# Fitting a minibinder to a helical face of lumazine synthase

A surface that mixes greasy and charged side chains poses an awkward chemical problem. Covering the hydrocarbon is favorable, but pulling water away from the charges beside it has a cost. One helical face of an archaeal 6,7-dimethyl-8-ribityllumazine synthase is such a surface, with isoleucine, leucine and valine lying among lysines and glutamates.

The target sequence: MRRSRIGLWNKVRLCRYCCFIFHIQIKKVTRRKIKVTNEKIGIVVSDFNAEITHIMEKLANEHVNFLGGQVVKTIHVPGAFDMPLAVKKLVEDANVDGVVTLGVVIEGDTDHDTIVAQNAARKITDLSVGFNKPVSLGISGPKMSRADAVKRLDGYAKRSVESCFKMLKAMKA

The starting minibinder, 67 residues long: MDEVERIIRRLRRAARRHSDPAIRSLLRLAARFLREYRDEGDDERLRKMMRYARGIIRFAREEQARQ

The two are predicted to dock like this:
């Protein structure tokens, strides 16, 4: 995105605020545009509540691209129970640097579905640690109405991607 | 006008009329995604998104009536 440097000339002459203007400009650019990370992302999408999760998937793809990465593989699974096997396939792939998971559990789903989602989250964490690759947990909580899930789907998708990228950066430090 | 364009227009009209900002955003996202899948020639994802779009319109109508 080509945005004008609005803050460069707002208040004062450049020389007087040279350090201040550079400080502000550097923070804005660094936070807003992460150019060319070359991070290769795998995505696992649960088809449980697919109307929501497939919108989250496209939003997640867009956000990966926005952050300068690329989605190299996507696996759709029937439900949360099936996520750990798909995550394992992705973390084993040398062409995958990190994994994003996308799932939704809505209020009124059975206790079985909630227990399965909790167990899947535990196994996914084990896989992340065991293969030394970030796996973000983008599974919404069980006490959420369908309307609440709709209202939050954009945030869940983007934060799951952001978490994965932040972990990839942190593990390189 | 084909069926995809017809549904995109329905989504955009529903978004203009809906009181909930999050549901308006969802309706607009669905319309944008339909256009993109159509333009990319991704027929499988387009077919699925068409089904989801009809469900989203119904959901939005039901939420509006509940409010």
């Amino acid at each position: 995105m080509r945005r004008s440097r609005i803050g460069l000339w707002n208040k004062v002459r450049l020389c007087r605020y040279c350090c201040f203007i550079f400080h502000i400009q550097i923070k804005k650019v660094t936070r807003r545009k992460i150019k060319v990370t070359n991070e290769k992302i795998g995505i696992v999408v649960s088809d449980f509540n697919a109307e929501i999760t497939h919108i989250m998937e496209k939003l997640a793809n867009e956000h990966v691209n926005f952050l300068g990465g690329q989605v190299v593989k996507t696996i759709h699974v029937p439900g949360a129970f099936d996520m750990p096997l798909a995550v394992k396939k992705l973390v084993e792939d040398a062409n995958v640097d990190g994994v994003v998971t996308l799932g939704v559990v809505i209020e009124g789903d059975t206790d079985h579905d909630t227990i399965v989602a909790q167990n899947a989250a535990r196994k996914i964490t084990d896989l992340s640690v065991g293969f030394n690759k970030p796996v973000s947990l983008g599974i919404s909580g069980p006490k959420m109405s369908r309307a609440d899930a709709v209202k939050r789907l954009d945030g869940y998708a983007k934060r799951s991607v952001e978490s994965c990228f932040k972990m990839l950066k942190a593990m390189k430090a | 006008m084909d069926e995809v364009e017809r549904i995109i227009r329905r989504l955009r009209r529903a978004a203009r009329r809906h009181s909930d900002p999050a549901i308006r955003s969802l309706l607009r996202l669905a319309a944008r995604f339909l256009r993109e899948y159509r333009d990319e020639g991704d027929d499988e994802r387009l077919r699925k998104m068409m089904r989801y779009a009809r469900g989203i319109i119904r959901f939005a109508r039901e939420e509006q009536a509940r409010q």

Each design made one swap in the template, meaning the best binder found up to that point. All structures and binding outcomes here were predicted by computer rather than measured.

## Helix 2 and its surroundings

The first design made the swap Y37L in the binder's helix 2, where the tyrosine rested against the target's K58. The mutant was predicted to bind far less avidly than the template. It could not be placed on the target with confidence, so the leucine's contacts were unknown. A broad ring may cover the hydrocarbon stem of a lysine better than a shorter, branched side chain does.

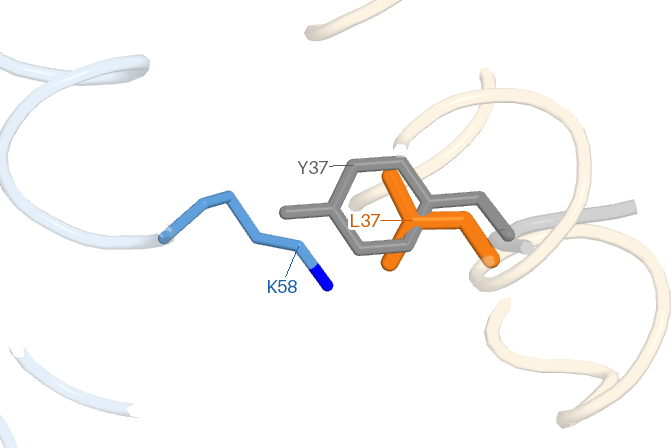
Y37L beside the target's K58, with the old side chain in gray, the new one in orange and the target in blue. The close-ups each come from a single predicted structure, whose polar contacts are dashed; the text follows the consensus of the predictions, so the two can differ.

One turn back along the helix, F33V replaced a ring that lay across the target's I55, K58 and L59. Predicted affinity was severely compromised, and no reliable bound arrangement emerged. Valine is also hydrophobic, but it was probably too short to span this patch.

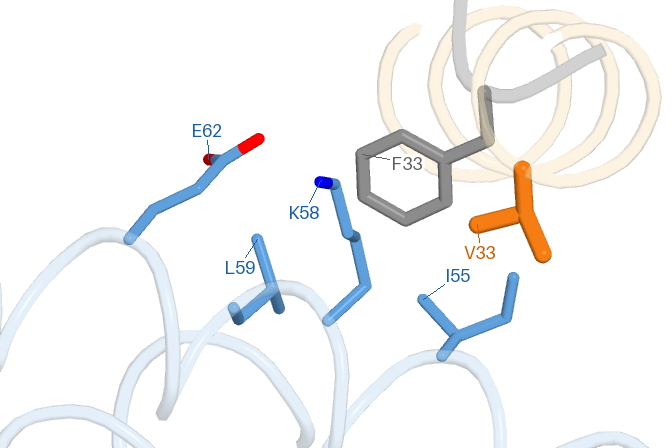
F33V with the target's I55, K58, L59 and E62.

Over in helix 3, R51Q removed the charge from an arginine that had no steady contact with the target. Engineered into the template, the swap roughly preserved modelled binding, and it was not kept. The glutamine found no lasting partner either, suggesting that this position contributed little to the interface.

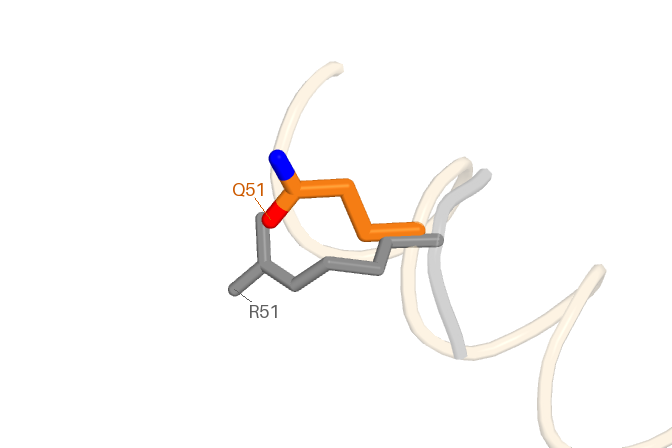
R51Q on the binder, with no target residue near enough to be drawn.

Back in helix 2, L26E put an acid in place of a leucine that nestled against the target's I55 and V150. The result was predicted to be a far looser binder than the template, with no dependable fit. The likely cost was stripping water from a carboxylate and offering it mostly hydrocarbon in return.

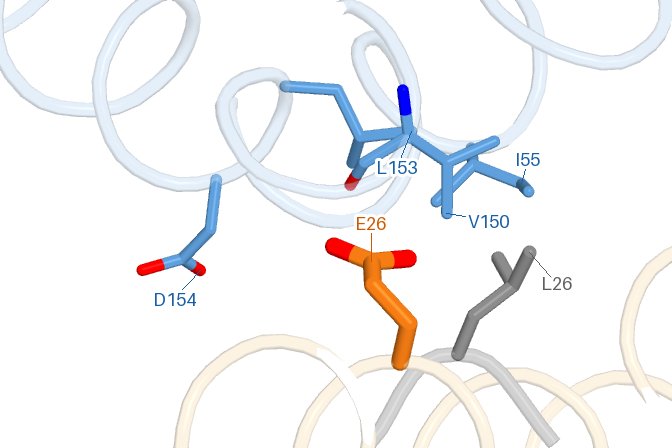
L26E with the target's I55, V150, L153 and D154.

## Along helix 3

F59V shrank a binder side chain that leaned on the target's R146, A147 and V150. This mutant was expected to bind much less avidly than the template. Its position on the target was uncertain, but valine plausibly lacked the reach and flat surface that the ring had brought to this patch.

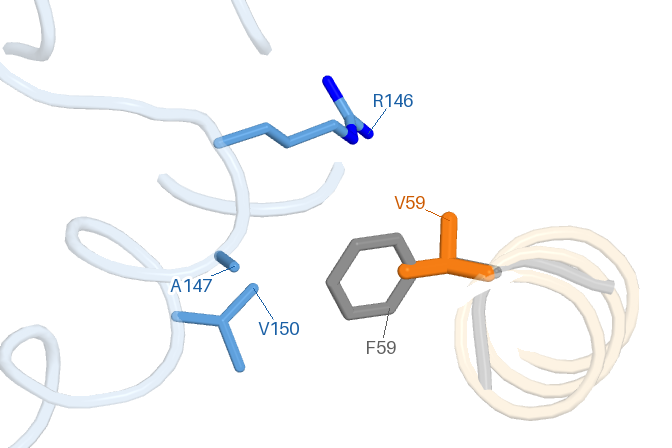
F59V laid onto the earlier design's pose, with the target's R146, A147 and V150.

K48L exchanged a helix 3 lysine, which had no consistent target partner, for leucine. Predicted affinity improved greatly, and this design became the template. The leucine only grazed the target's H54. Elsewhere, the binder's R45 gained a hydrogen bond to the target's H76, while the binder's L26 lost its packing against the target's I55. So light a touch hardly explained so large a gain. Leucine may also have steadied the helix, or eased repulsion in a binder crowded with positive charge.

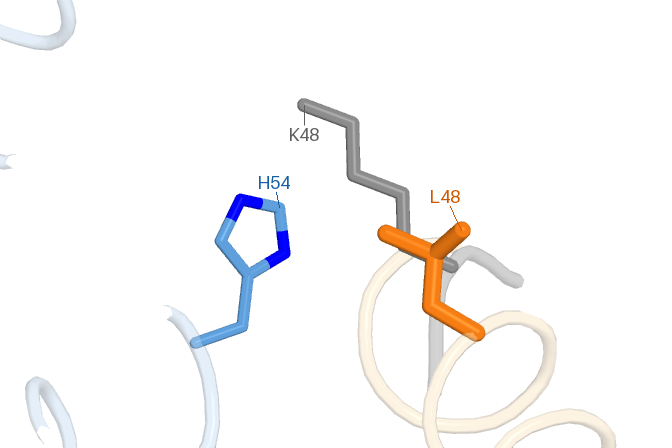
K48L beside the target's H54.

## Around the target's H54 and I55

With K48L carried forward, Y52M replaced a helix 3 tyrosine that sat against the target's A50, E51 and H54 and hydrogen-bonded to that histidine. In the prediction, the swap loosened binding sharply. Methionine still met the target's A50 and E51 and reached its I55, but both interactions with H54 were gone. A flexible, nonpolar chain apparently could not stand in for a rigid ring with a polar tip.

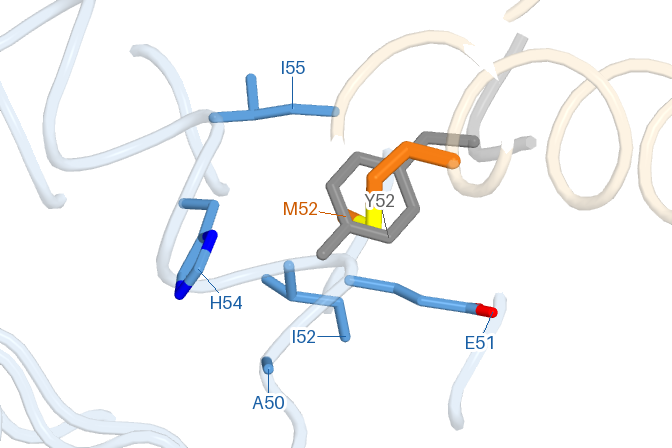
Y52M with the target's A50, E51, I52, H54 and I55.

Y52F removed only the hydroxyl from the same tyrosine, the partner of the target's H54. The resulting design was computed to be a much looser binder than the template. The phenylalanine lay against the target's E51, I52 and I55, having left A50 and H54. This suggested that the hydroxyl both supplied a hydrogen bond and helped hold the ring in place.

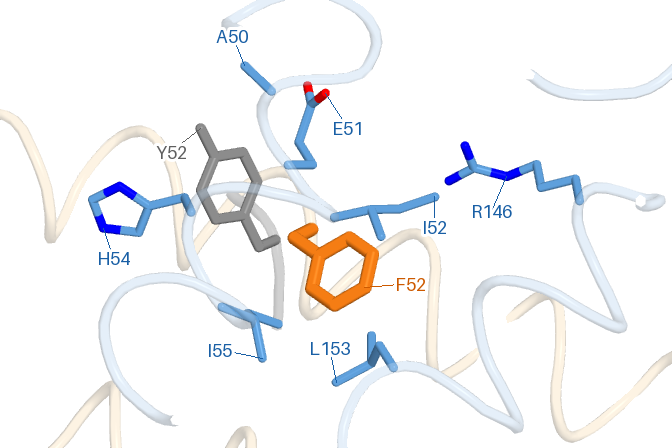
Y52F with the target's A50, E51, I52, H54, I55, R146 and L153.

A30V enlarged a helix 2 alanine that made no regular contact with the target. The mutant was predicted to bind more avidly, and it became the new template. The valine brushed the target's I55, while the hydrogen bond from the binder's R45 to the target's H76 disappeared. The added methyl groups may have filled a little space beside the hydrophobic patch, though the contact was too faint to settle the cause.

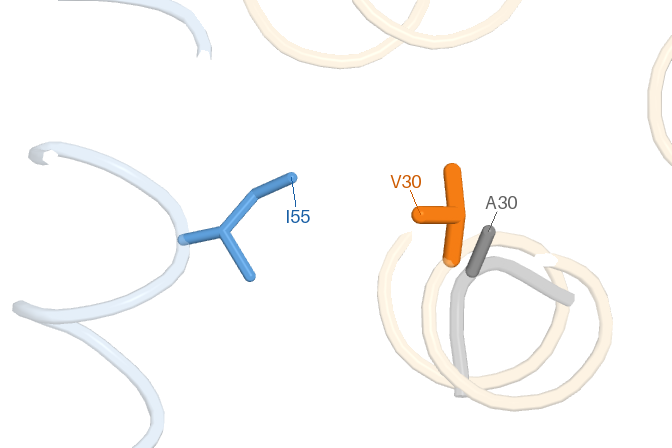
A30V beside the target's I55.

On the template now carrying K48L and A30V, Y52R put arginine where the tyrosine met the target's A50, E51 and H54. Computed affinity fell steeply. Arginine kept the contacts with A50 and E51, and even a hydrogen bond to H54, but no longer packed against that histidine. The target's I55 also gained contact with the binder's I56 and lost it with the binder's F33. A hydrogen bond alone therefore seemed insufficient, and the site probably needed tyrosine's ring and hydroxyl together.

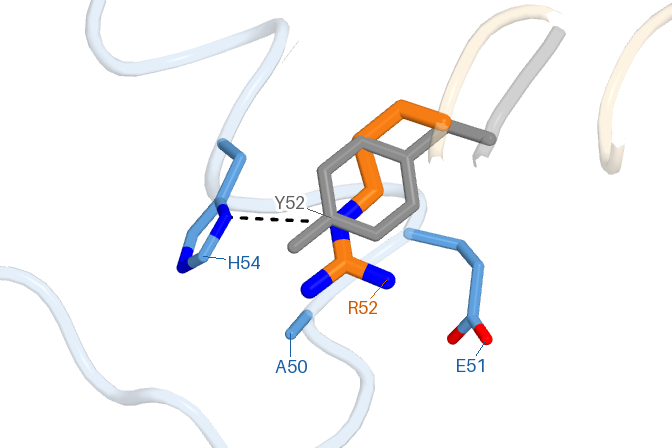
Y52R with the target's A50, E51 and H54.

Y52F was then tried on this newer template, where the tyrosine still hydrogen-bonded to the target's H54. The swap again greatly loosened predicted binding, and this time no trustworthy complex emerged. The binder's added V30 apparently could not make up for the missing hydroxyl.

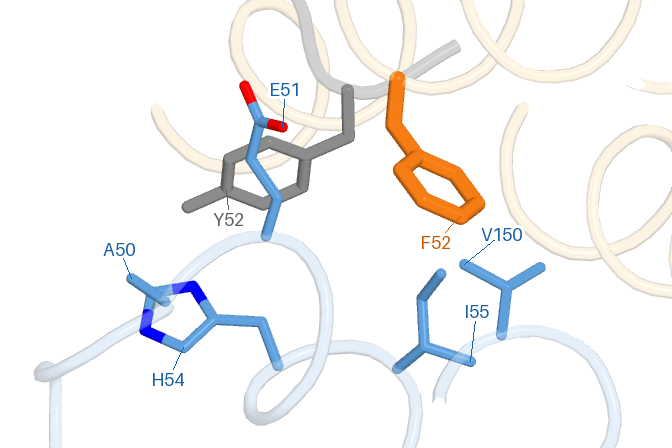
Y52F with the target's A50, E51, H54, I55 and V150.

## The edges of the site

In a binder loop, D20W replaced an aspartate that formed a salt bridge with the target's K151. The design was modelled as a far looser binder than the template, and its placement was unresolved. Tryptophan could not supply the charge pairing, and its bulk may also have disturbed the loop leading into helix 2.

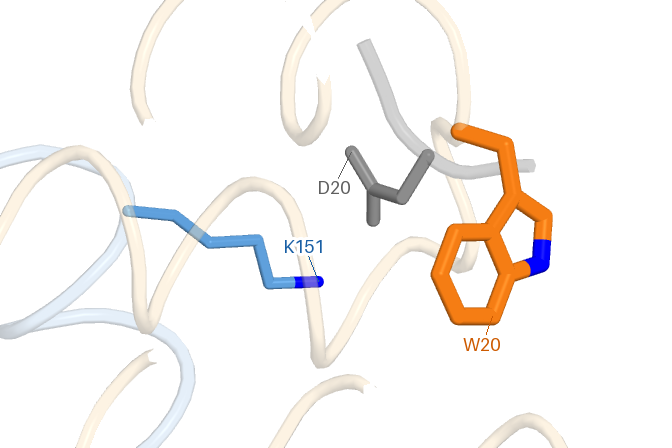
D20W laid onto the earlier design's pose, with the target's K151.

F59V came up again, now in a template where the ring covered the target's A147 and V150. The mutant was expected to bind far less avidly, and once more it had no convincing docked position. The gains made elsewhere seemed not to have reduced the need for a large side chain here.

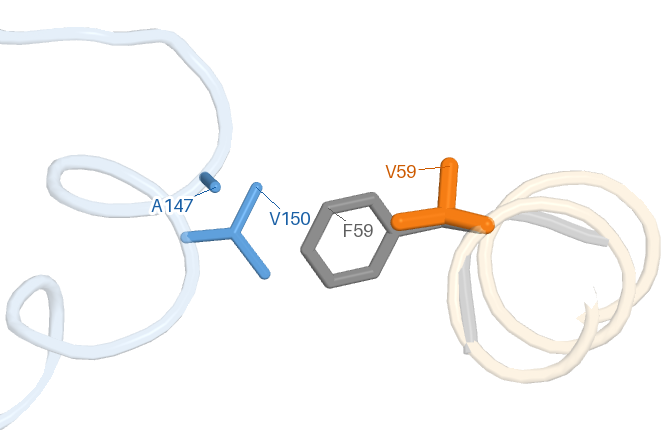
F59V laid onto the earlier design's pose, with the target's A147 and V150.

R45H changed the helix 3 arginine that formed a salt bridge with the target's E57. Predicted affinity was badly compromised. The histidine held no steady contact, and the binder's F33 lost its packing against the target's I55. Shorter and mostly neutral, histidine was probably a poor partner for the glutamate.

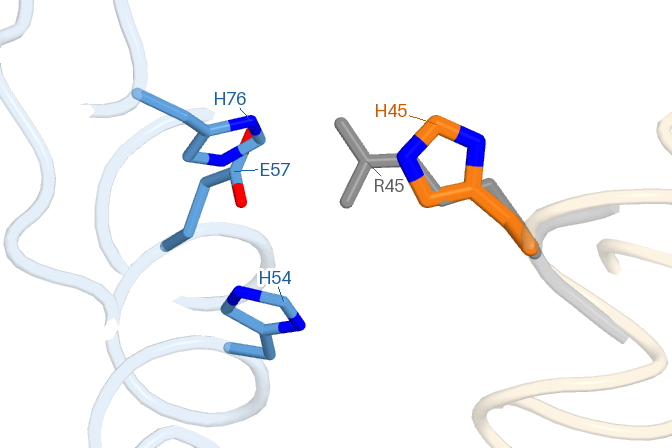
R45H with the target's H54, E57 and H76.

R45S put a small polar residue in place of that same partner of the target's E57. Built into the template, it weakened modelled binding by a wide margin. Serine made no lasting contact with the target, and no other contacts were lost, which pointed more directly to the missing salt bridge as the cause.

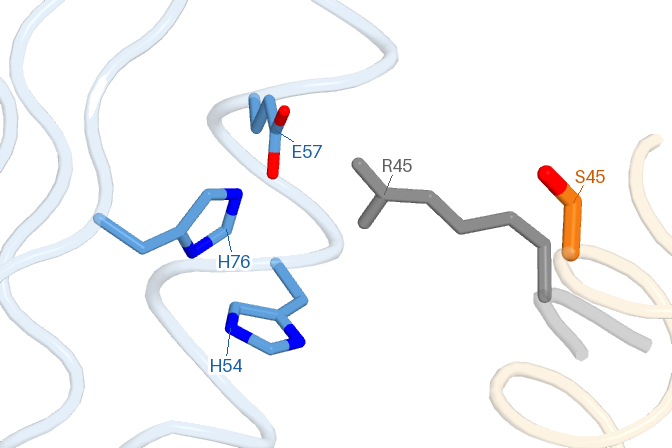
R45S with the target's H54, E57 and H76.

Near the end of helix 3, E63M replaced a glutamate that only skimmed the target's A147. The result was predicted to bind about as tightly as the template, which stayed unchanged. Methionine lightly touched the target's K151, and the binder's L26 regained contact with the target's I55. The position was probably too peripheral for its chemistry to matter much.

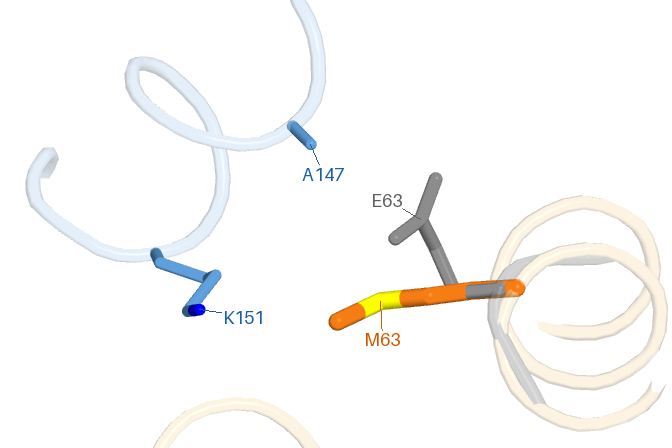
E63M with the target's A147 and K151.

## The hydrophobic patches

F33Q placed an amide where the binder's ring spanned the target's I55, K58 and L59. The mutant was predicted to bind much less avidly than the template and could not be positioned reliably. Glutamine is longer than the valine tried earlier, but polar, and both probably lacked the broad nonpolar face that suited this patch.

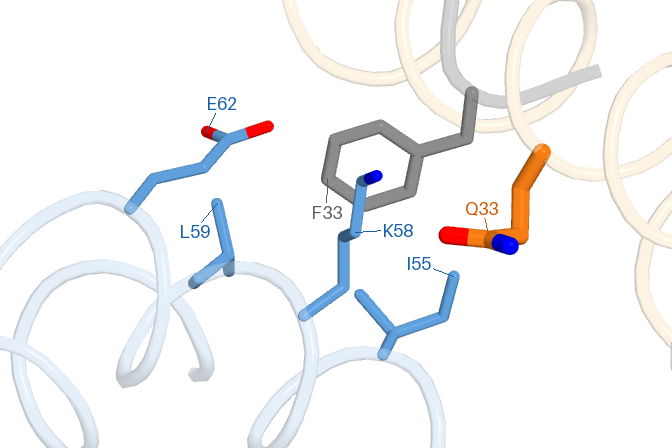
F33Q with the target's I55, K58, L59 and E62.

F59L substituted leucine for the binder's ring over the target's A147 and V150. Expected affinity dropped heavily, and the bound arrangement was too uncertain to read. With both valine and leucine falling short, the position seemed to depend on phenylalanine's size or flat shape, beyond simple greasiness.

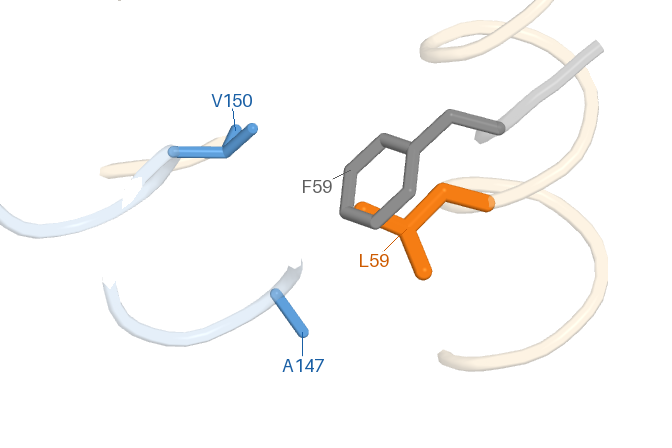
F59L with the target's A147 and V150.

## The interface as a whole

The best design combined A30V and K48L. It was predicted to bind far better than the starting minibinder, and its interface was modelled with confidence.

Its sequence: MDEVERIIRRLRRAARRHSDPAIRSLLRLVARFLREYRDEGDDERLRLMMRYARGIIRFAREEQARQ

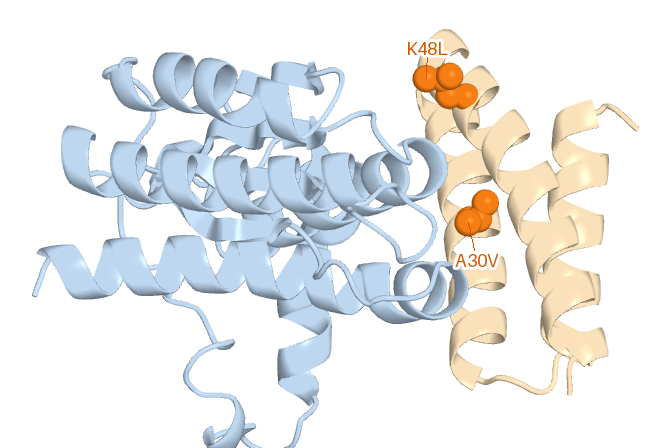
The final complex, with the target in pale blue, the binder in pale orange and the binder's changed side chains, V30 and L48, as orange spheres.

The predictions favored a binder that laid aromatic rings on this surface. On helix 2, F33 covered the target's I55, K58 and L59, and Y37 flanked that same lysine. On helix 3, F59 covered the target's A147 and V150, while Y52 offered both a ring and a hydroxyl to the target's H54. Binder position 26 favored leucine over an acid, ending up against the target's V150 and L153.

Around these, the predictions favored matched charges, with the binder's D20 facing the target's K151 and the binder's R45 facing the target's E57. The binder's R32 and E36 also paired with the target's E62 and K58, respectively, though no swap tested them.

The predicted gains came from modest hydrophobic side chains at binder positions that had lacked steady contacts, valine at 30 and leucine at 48, while the swaps at 51 and 63 made little difference. The changes to avoid, by these predictions, were trading the rings for aliphatic or polar chains, removing the hydroxyl at binder position 52, pushing a charge onto the hydrophobic patch, and breaking the salt bridges made by the binder's D20 and R45.